Shaping a nanobody against a STAS domain protein

An arginine, long and positively charged, projects from a helical surface of a STAS domain-containing protein from Jatrophihabitans. That surface is the target here, and the binder is a nanobody.

Target sequence: MAASAPHEHRPAEAVPFVGVEVATLSADHLRASLRVTGTVLPSSAPMLTSVLRTHLASGRRYLRVDLAAASVTDPEVIQTLVAARRSVSALGGMLVFDNAGPRVVDAIRRATLYVRADQLTSAS

Starting nanobody: QVQLQESGGGLVQAGDSLRLSCTTSGSTSGLYIRGWFRQAPGEEREFGASISYDGSTDYADSVKGRFTISRDNAKNTVYLQMNSLKAEDTAVYYCAAGYSLFGGRESDYNYWGQGTQVTVSS

Predicted structure:
């Protein structure tokens, strides 16, 4: 019998080792490819952000993040990804998310259309 | 859902110190960047200081060396220690929070407090 409340059953008990892993698959002086594994929650999203900052601090500007092994559905986490992409673009780089789920794809598309409409005064 | 509340503003003399606090309530564990902005009468709101989740800080040149931003993630609270205050520091101070990697621009922030007045008399 499902409860009427959200299924947030004991996040502290659920899986104490269910953290987010962010692994660097490859890197050179300008680019890095990363993989995120696990369920990304608002509490673990800062770890991904910190890894991205570390690569930027090393001089990299072109970052790919593979989400095939990750679960990203929380609206706050999605806002984190959109904001990270904007931050990298402001430095003259590019952040791309590979294998992103539909919520992430929609959020990025919406953010791109909003900026384009503002700058070009065209509607999409 | 996310709400920011500043406290600690007031009237002080030039040379005095003041500590501002900004407490965040609501679902906040994913907010990476925190900042303080200020708006003097008749001026645009301007960046003061920012601090990332991992503790990295940035400051506007006008406050560097006098202001210190810090955060207590367990309390969801950000502080701005303001030393050697000058009349030019008179402004409404706003705390802000966002998901961006860096925090030097207003567009980096998603949530804003209502502001607290700091007045520095000569």
């Amino acid at each position: 019998m499902a409860a009427s409340a959200p299924h947030e059953h004991r996040p502290a008990e659920a899986v104490p080792f269910v953290g987010v892993e962010v692994a660097t698959l490859s890197a050179d002086h300008l680019r890095a490819s990363l993989r995120v594994t696990g369920t990304v929650l608002p509490s673990s999203a800062p770890m991904l952000t910190s890894v991205l900052r570390t690569h930027l601090a090393s001089g990299r500007r072109y970052l790919r993040v593979d989400l095939a092994a990750a679960s990203v559905t929380d609206p706050e986490v999605i806002q984190t990804l959109v904001a990270a992409r904007r931050s990298v673009s402001a430095l003259g780089g590019m952040l791309v998310f590979d294998n992103a789920g539909p919520r992430v794809v929609d959020a990025i598309r919406r953010a791109t259309l909003y900026v384009r409409a503002d700058q070009l005064t065209s509607a999409s | 859902q996310v709400q920011l509340q500043e406290s600690g503003g007031g009237l002080v003399q030039a040379g005095d110190s003041l500590r501002l606090s900004c407490t965040t309530s609501g679902s906040t564990s994913g907010l990476y960047i925190r900042g303080w902005f200020r708006q003097a009468p008749g001026e645009e709101r301007e960046f003061g200081a920012s601090i990332s989740y991992d503790g990295s800080t940035d400051y506007a040149d006008s406050v560097k060396g006098r202001f210190t931003i810090s955060r207590d993630n367990a309390k969801n609270t950000v502080y701005l220690q303001m030393n050697s205050l000058k009349a030019e520091d008179t402004a409404v101070y706003y705390c802000a929070a966002g998901y961006s990697l860096f925090g030097g621009r207003e567009s980096d922030y998603n949530y804003w407090g209502q502001g607290t007045q700091v007045t520095v008399s000569s």

All structures are computed, and each gain or loss reflects how a structure prediction model rates the interface, not a measurement. Numbering runs sequentially along each chain, not by an antibody scheme. Mutated residues always belong to the nanobody, and the partners they touch belong to the target. Each design is made from the running best and compared with it.

What does Y99R/L101F/N110D do to the starting design? In CDR3, Tyr99 hydrogen-bonds to the target's Glu76 and rests against Gln79 and Thr80. Leu101 contacts Thr49, Arg53, Ala84 and Ser87, while Asn110 grazes Gln79.

Result: A large predicted loss, with no reliable pose. Two well-connected side chains change together, so either could be responsible.

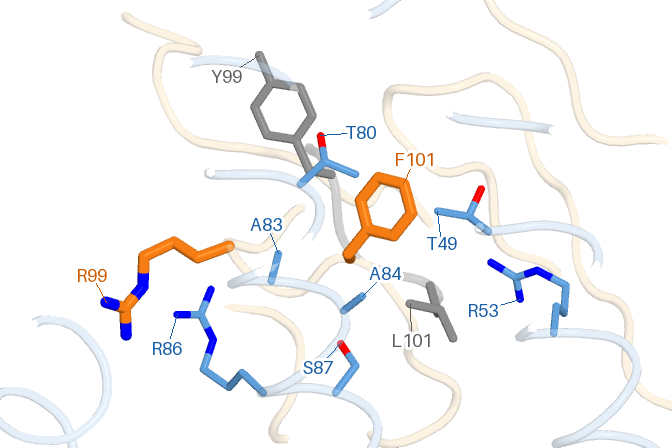
L101F and Y99R near the target's Thr49, Arg53, Thr80 and Ser87, with old side chains gray, new ones orange and target residues blue. Only one of the repeated predictions is pictured each time, with dashes for its possible hydrogen bonds; a bond that most other predictions lack is treated as absent in the text.

How does T28H/L101Y/F102W fare? Thr28 in CDR1 has no steady partner, Leu101 sits between the target's helices, and Phe102 lies against Ser87 and Leu91.

Result: The predicted loss is large, and the model cannot place the nanobody with confidence. Enlarging two adjacent side chains may crowd the interface.

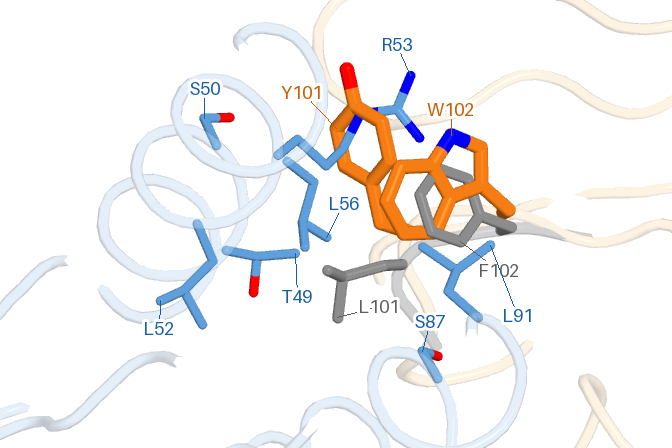
L101Y and F102W, overlaid on the earlier pose, near the target's Thr49, Arg53, Ser87 and Leu91.

What follows from S27F/S100G? Ser27 in CDR1 brushes Glu76, and Ser100 in CDR3 brushes Ala83 and Ser87.

Result: A predicted gain makes this the running best. Both new residues keep only those light contacts. Elsewhere, the nanobody's Thr28 and Asp108 gain hydrogen bonds to Glu76 and Ser87 respectively, and its Arg105 meets Ala90, while its Gly30 loses a backbone bond to Pro42. Glycine may let CDR3 settle differently, but neither mutation is tested alone.

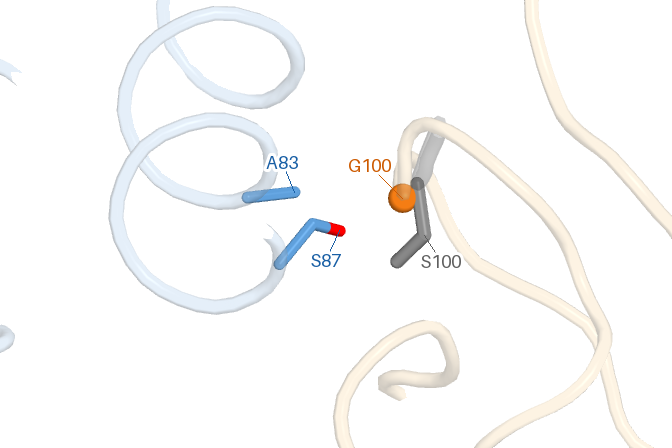
S100G beside the target's Ala83 and Ser87.

What about S56R alone? Ser56 in CDR2 has no steady contact with the target.

Result: This brings a predicted gain and is carried forward. The new arginine lies against the target's Arg53 despite their shared positive charge. Arginines can stack their flat ends, so the added contact may outweigh the repulsion.

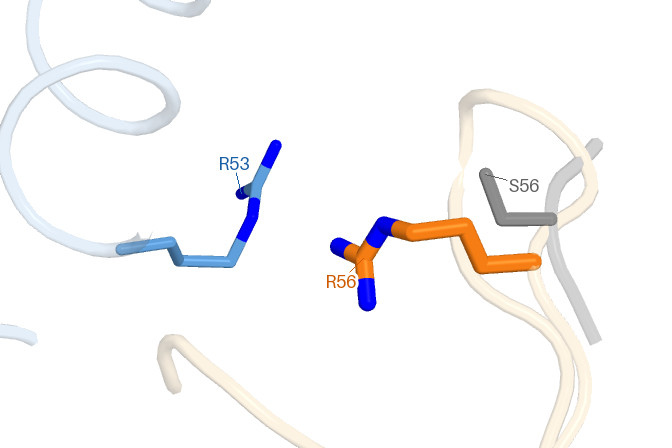
S56R beside the target's Arg53.

How does N110E compare? Asn110 in CDR3 has no lasting partner in the running best.

Result: The prediction is essentially unchanged, and the mutation is not kept. Glu110 forms a salt bridge with the target's Arg86, which also gains a hydrogen bond to the backbone of the nanobody's Ser107. Exposed charges pair well with water too, which may explain the lack of benefit.

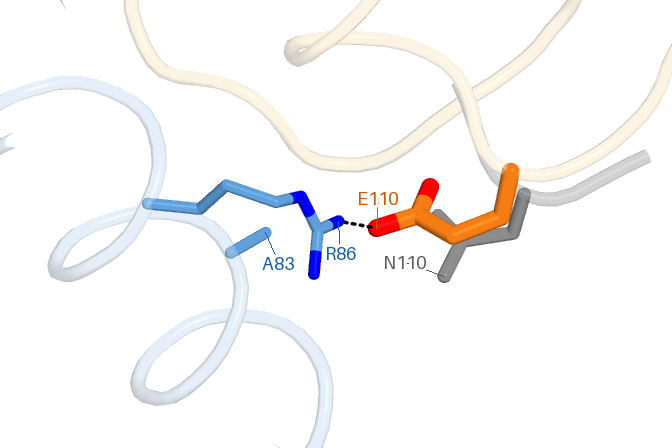
N110E near the target's Ala83 and Arg86.

What happens with S29R/L101I/R105G? Ser29 skims Pro42 and Glu76, and Arg105 skims Ala90. Leu101 now contacts Thr49, Ala84 and Ser87, bonding to the last through its backbone.

Result: The design earns a predicted gain and becomes the running best. Ile101 keeps those contacts, adds the target's Arg53 and Leu56, and makes a backbone hydrogen bond to Arg53. Arg29 rests on Ser43, Gly105 has no steady partner, and the nanobody's Phe102 leaves Ser87. Branched isoleucine plausibly fits better between the helices, though the three mutations share the credit.

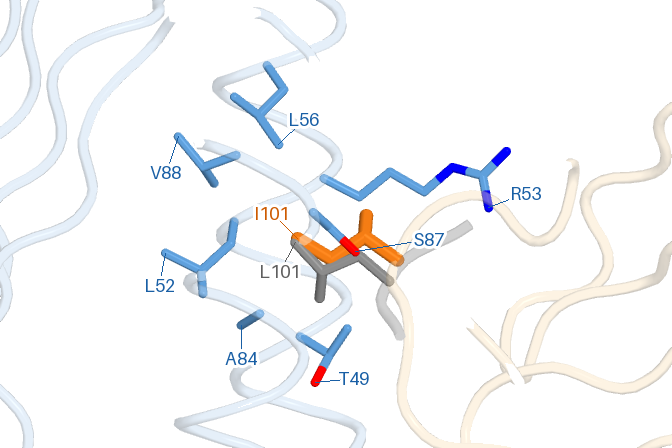
L101I among the target's Thr49, Arg53, Leu56, Ala84 and Ser87.

Where does Y32P/D54Y/Y111H lead? Tyr32 in CDR1 covers the target's Pro46, Thr49, Ser50 and Arg53. Asp54 only grazes Ser50, as Tyr111 does Gln79.

Result: To a large predicted loss, without a dependable pose. Proline removes a broad ring and constrains the backbone, making it the likeliest cause.

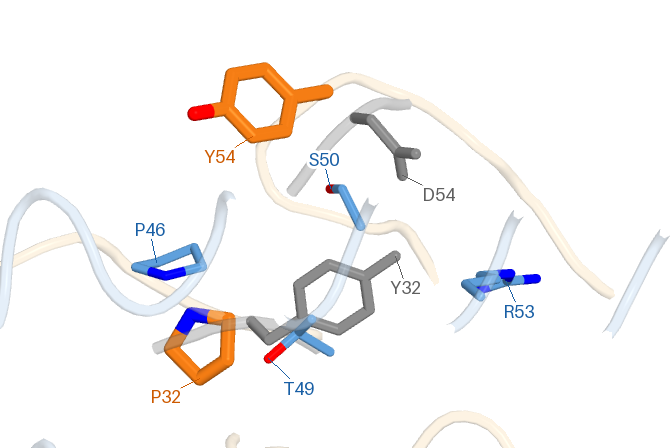
D54Y and Y32P, overlaid on the earlier pose, near the target's Pro46, Thr49, Ser50 and Arg53.

What does F27S/R29S/I101F do? Phe27 has no steady contact, Arg29 touches Ser43, and Ile101 nestles among Thr49, Arg53, Leu56, Ala84 and Ser87.

Result: A predicted loss. Ser27 brushes Glu76, Ser29 still meets Ser43, and Phe101 keeps isoleucine's contacts while adding the target's Leu52. However, the nanobody's Thr28 and Asp108 lose their hydrogen bonds, and its Asp58 loses a salt bridge with the target's Arg53. The larger ring may shift the nanobody, although the two returns to serine could also matter.

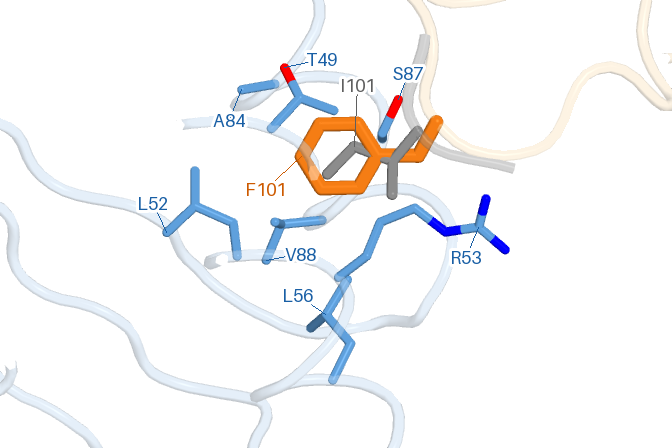
I101F among the target's Thr49, Leu52, Arg53, Leu56 and Ser87.

What is the effect of G100K? Gly100 lightly touches Ala83 and Ser87.

Result: This single mutation causes a large predicted loss and leaves no trustworthy pose. Serine and glycine both fit here, which suggests there is too little room for a long, charged side chain.

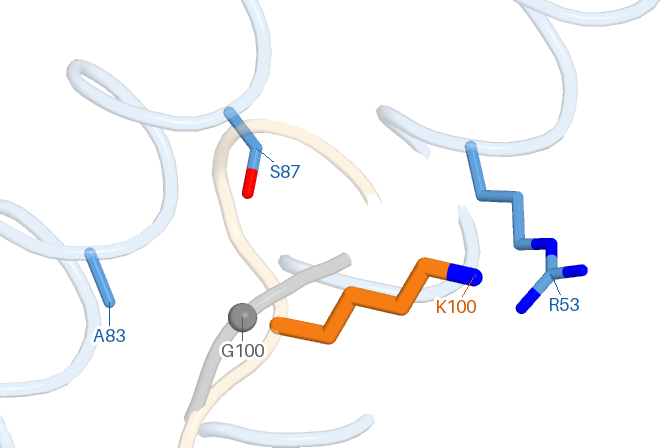
G100K, overlaid on the earlier pose, near the target's Arg53, Ala83 and Ser87.

How does Y32D/D108H turn out? Tyr32 spans the target's helix from Pro46 to Arg53, and Asp108 hydrogen-bonds to Ser87.

Result: The model predicts a large loss. Asp32 hydrogen-bonds to Thr49 and forms a salt bridge with Arg53, while His108 rests on Arg86. Nearby contacts rearrange, and the nanobody's Tyr53 leaves Pro46. The new charge pair apparently cannot make up for the missing ring and the lost bond to Ser87.

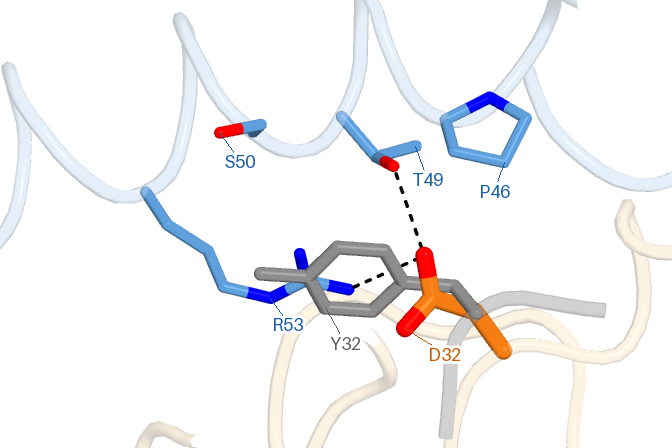
Y32D near the target's Pro46, Thr49, Ser50 and Arg53.

What comes of G30A/I101H? Gly30 bonds to Glu76 through its backbone, and Ile101 lies between the helices.

Result: No convincing pose emerges, and the predicted loss is large. Polar histidine may suit the largely nonpolar hollow poorly, or alanine may disturb a CDR1 turn that favors glycine.

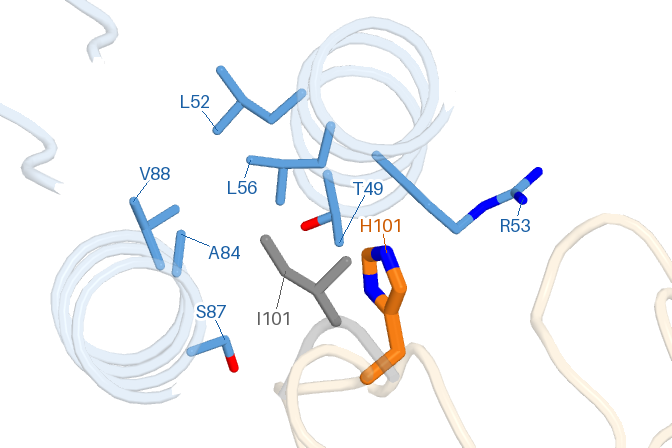
I101H among the target's Thr49, Arg53, Leu56, Ala84 and Ser87.

What about Y53D/F102I/N110F? The nanobody's Tyr53 leans on Pro46. Phe102 now contacts the target's Arg53, Leu56 and Leu91, and Asn110 grazes Gln79.

Result: A large predicted loss, with the placement uncertain. Removing two aromatic rings from the interface probably matters more than adding one at its edge.

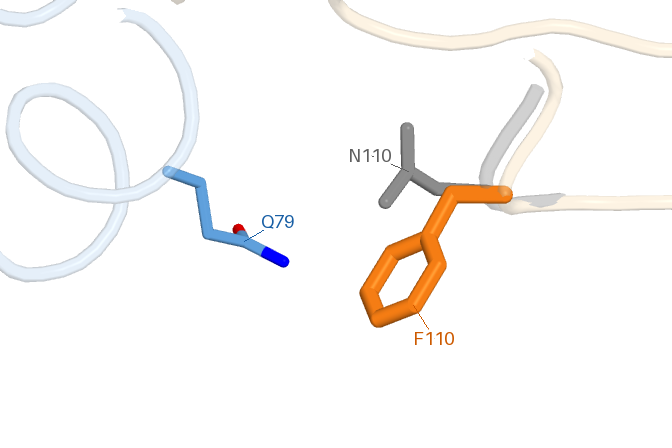
N110F, overlaid on the earlier pose, beside the target's Gln79.

How does R56Q/Y99H/F102Q fare? Arg56 and Phe102 both touch the target's Arg53, with Phe102 also meeting Leu56 and Leu91. Tyr99 engages Glu76, Gln79 and Thr80.

Result: The predicted loss is large, and no pose is reliable. Histidine lacks tyrosine's reach, glutamine is a poor partner for leucines, and the arginine pairing is removed. Any of these may contribute.

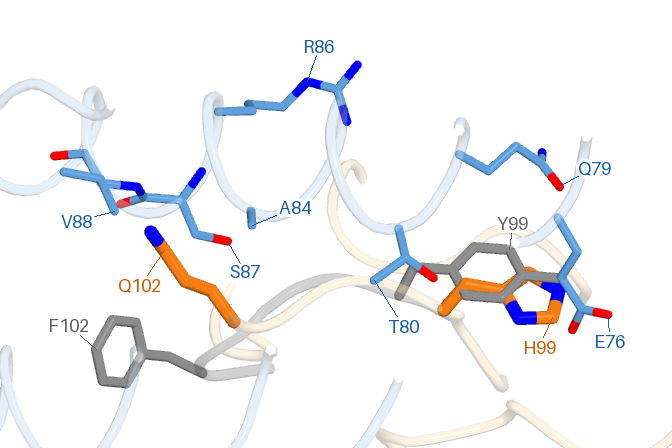
Y99H and F102Q, overlaid on the earlier pose, near the target's Glu76, Gln79, Thr80 and Ser87.

What does S52T do? Ser52 in CDR2 just reaches the target's Arg53.

Result: There is no clear predicted change, so serine stays. Threonine makes the same light contact. The nanobody's Tyr32 and Asp58 lose their contacts with Arg53, and the structure does not explain why this costs so little.

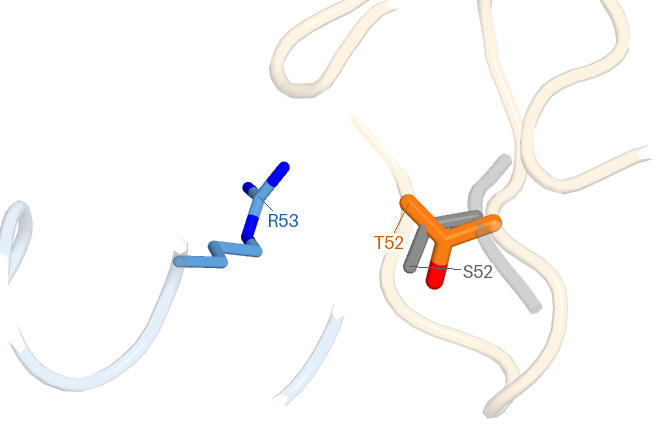
S52T beside the target's Arg53.

What follows from Y53R/Y99H/I101T? The nanobody's Tyr53 touches Pro46, Tyr99 bonds to Glu76, and Ile101 reaches from Thr49 across to Ser87.

Result: The design suffers a large predicted loss and finds no dependable pose. Threonine is branched like isoleucine but smaller and polar, so it may fill the hollow poorly. The two tyrosine replacements are also plausible causes.

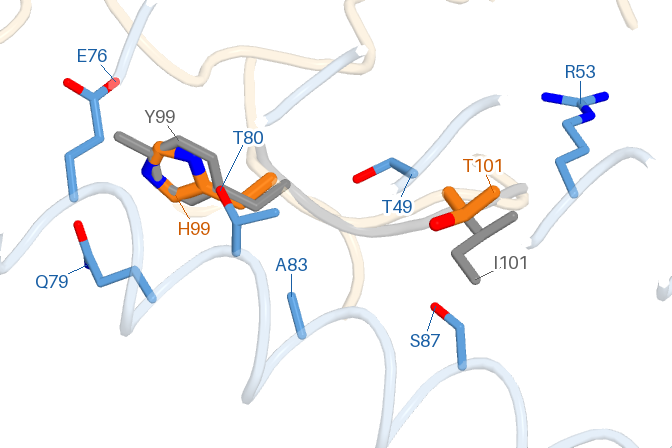
I101T and Y99H, overlaid on the earlier pose, near the target's Thr49, Arg53, Glu76 and Ser87.

How does S52Y/F102L compare? Ser52 skims the target's Arg53, while Phe102 lies against Arg53, Leu56 and Leu91.

Result: A large predicted loss. Tyr52 now presses on Arg53, and the nanobody's Arg56 no longer does. Leu102 touches Ser87 and Leu91 but misses Arg53 and Leu56. The tyrosine may displace a useful neighbor, and leucine seems to cover this patch less well than a ring.

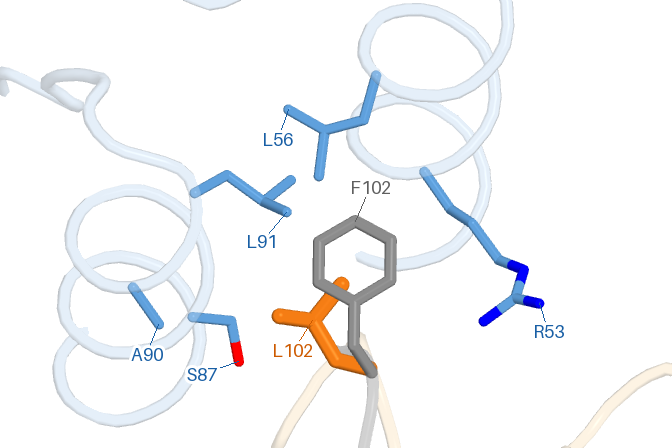
F102L near the target's Arg53, Leu56, Ser87 and Leu91.

What happens with G30D/Y32G/R56L? Gly30 bonds to Glu76, Tyr32 covers the stretch from Pro46 to Arg53, and Arg56 lies beside that target arginine.

Result: The model gives a large predicted loss and no settled pose. Aspartate could repel Glu76, glycine strips away the ring, and leucine undoes the arginine pairing, so the causes cannot be separated.

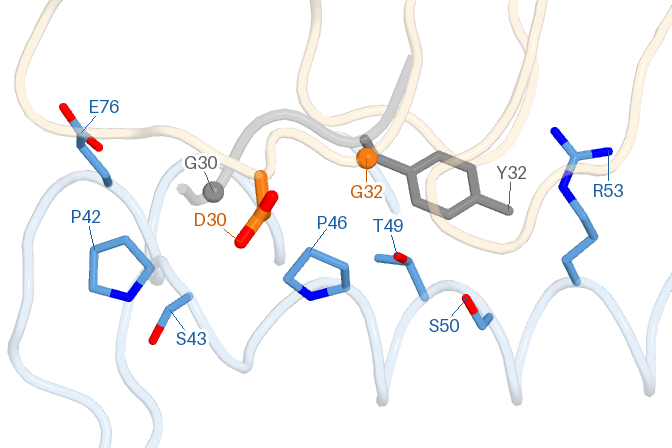
Y32G and G30D near the target's Pro46, Thr49, Arg53 and Glu76.

Where does G30S/D54E/Y99K lead? Gly30 and Tyr99 both hydrogen-bond to Glu76, and Asp54 brushes Ser50.

Result: The predicted loss is large. Ser30 touches Glu76 without the bond, Glu54 rests on Ser50, and Lys99 only grazes Gln79 and Ala83. The nanobody's Thr28 also loses its bond to Glu76. Lysine forms no salt bridge with that glutamate, and the vanished hydrogen bonds are a likely cause.

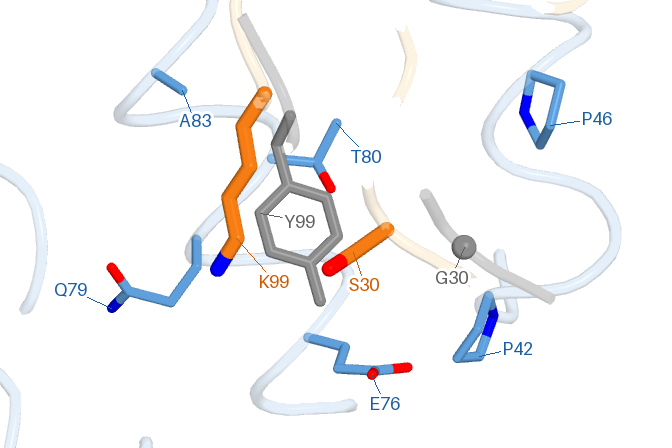
Y99K and G30S near the target's Glu76, Gln79, Thr80 and Ala83.

The best design overall carries S27F/S29R/S56R/S100G/L101I/R105G. It shows a large predicted gain over the start and has a confidently modelled interface.

Final nanobody: QVQLQESGGGLVQAGDSLRLSCTTSGFTRGLYIRGWFRQAPGEEREFGASISYDGRTDYADSVKGRFTISRDNAKNTVYLQMNSLKAEDTAVYYCAAGYGIFGGGESDYNYWGQGTQVTVSS

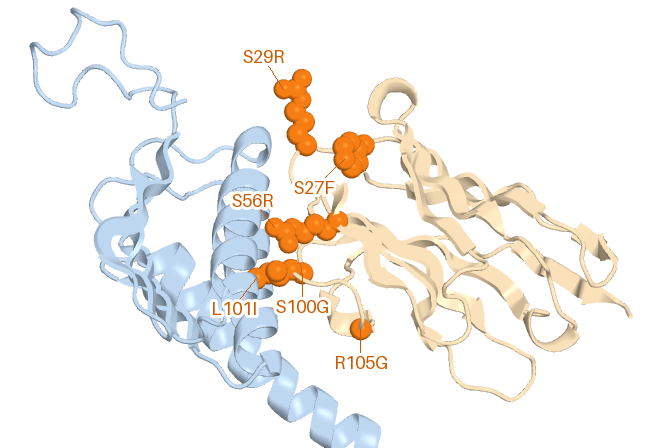
The final complex, with the target pale blue, the nanobody pale orange and side chains that differ from the start as orange spheres.

For this target, the predictions favor a compact, nonpolar side chain at nanobody position 101, isoleucine in the best design, lodged between the helices with backbone bonds to the target's Arg53 and Ser87. They favor a very small residue at 100 and phenylalanine at 102, against the target's Leu56 and Leu91. The nanobody's Tyr32 and Tyr53 cover the area around Pro46, while its Thr28, Gly30 and Tyr99 hydrogen-bond to Glu76 and its Asp108 to Ser87. Its Arg56 and Asp58 flank the target's Arg53.

The predictions discourage lysine at 100, aromatic or polar residues at 101, and replacing Gly30 or the interface rings, though only the lysine is tested alone. New salt bridges bring no predicted gain in these designs, so close fit appears to matter more than matching charges.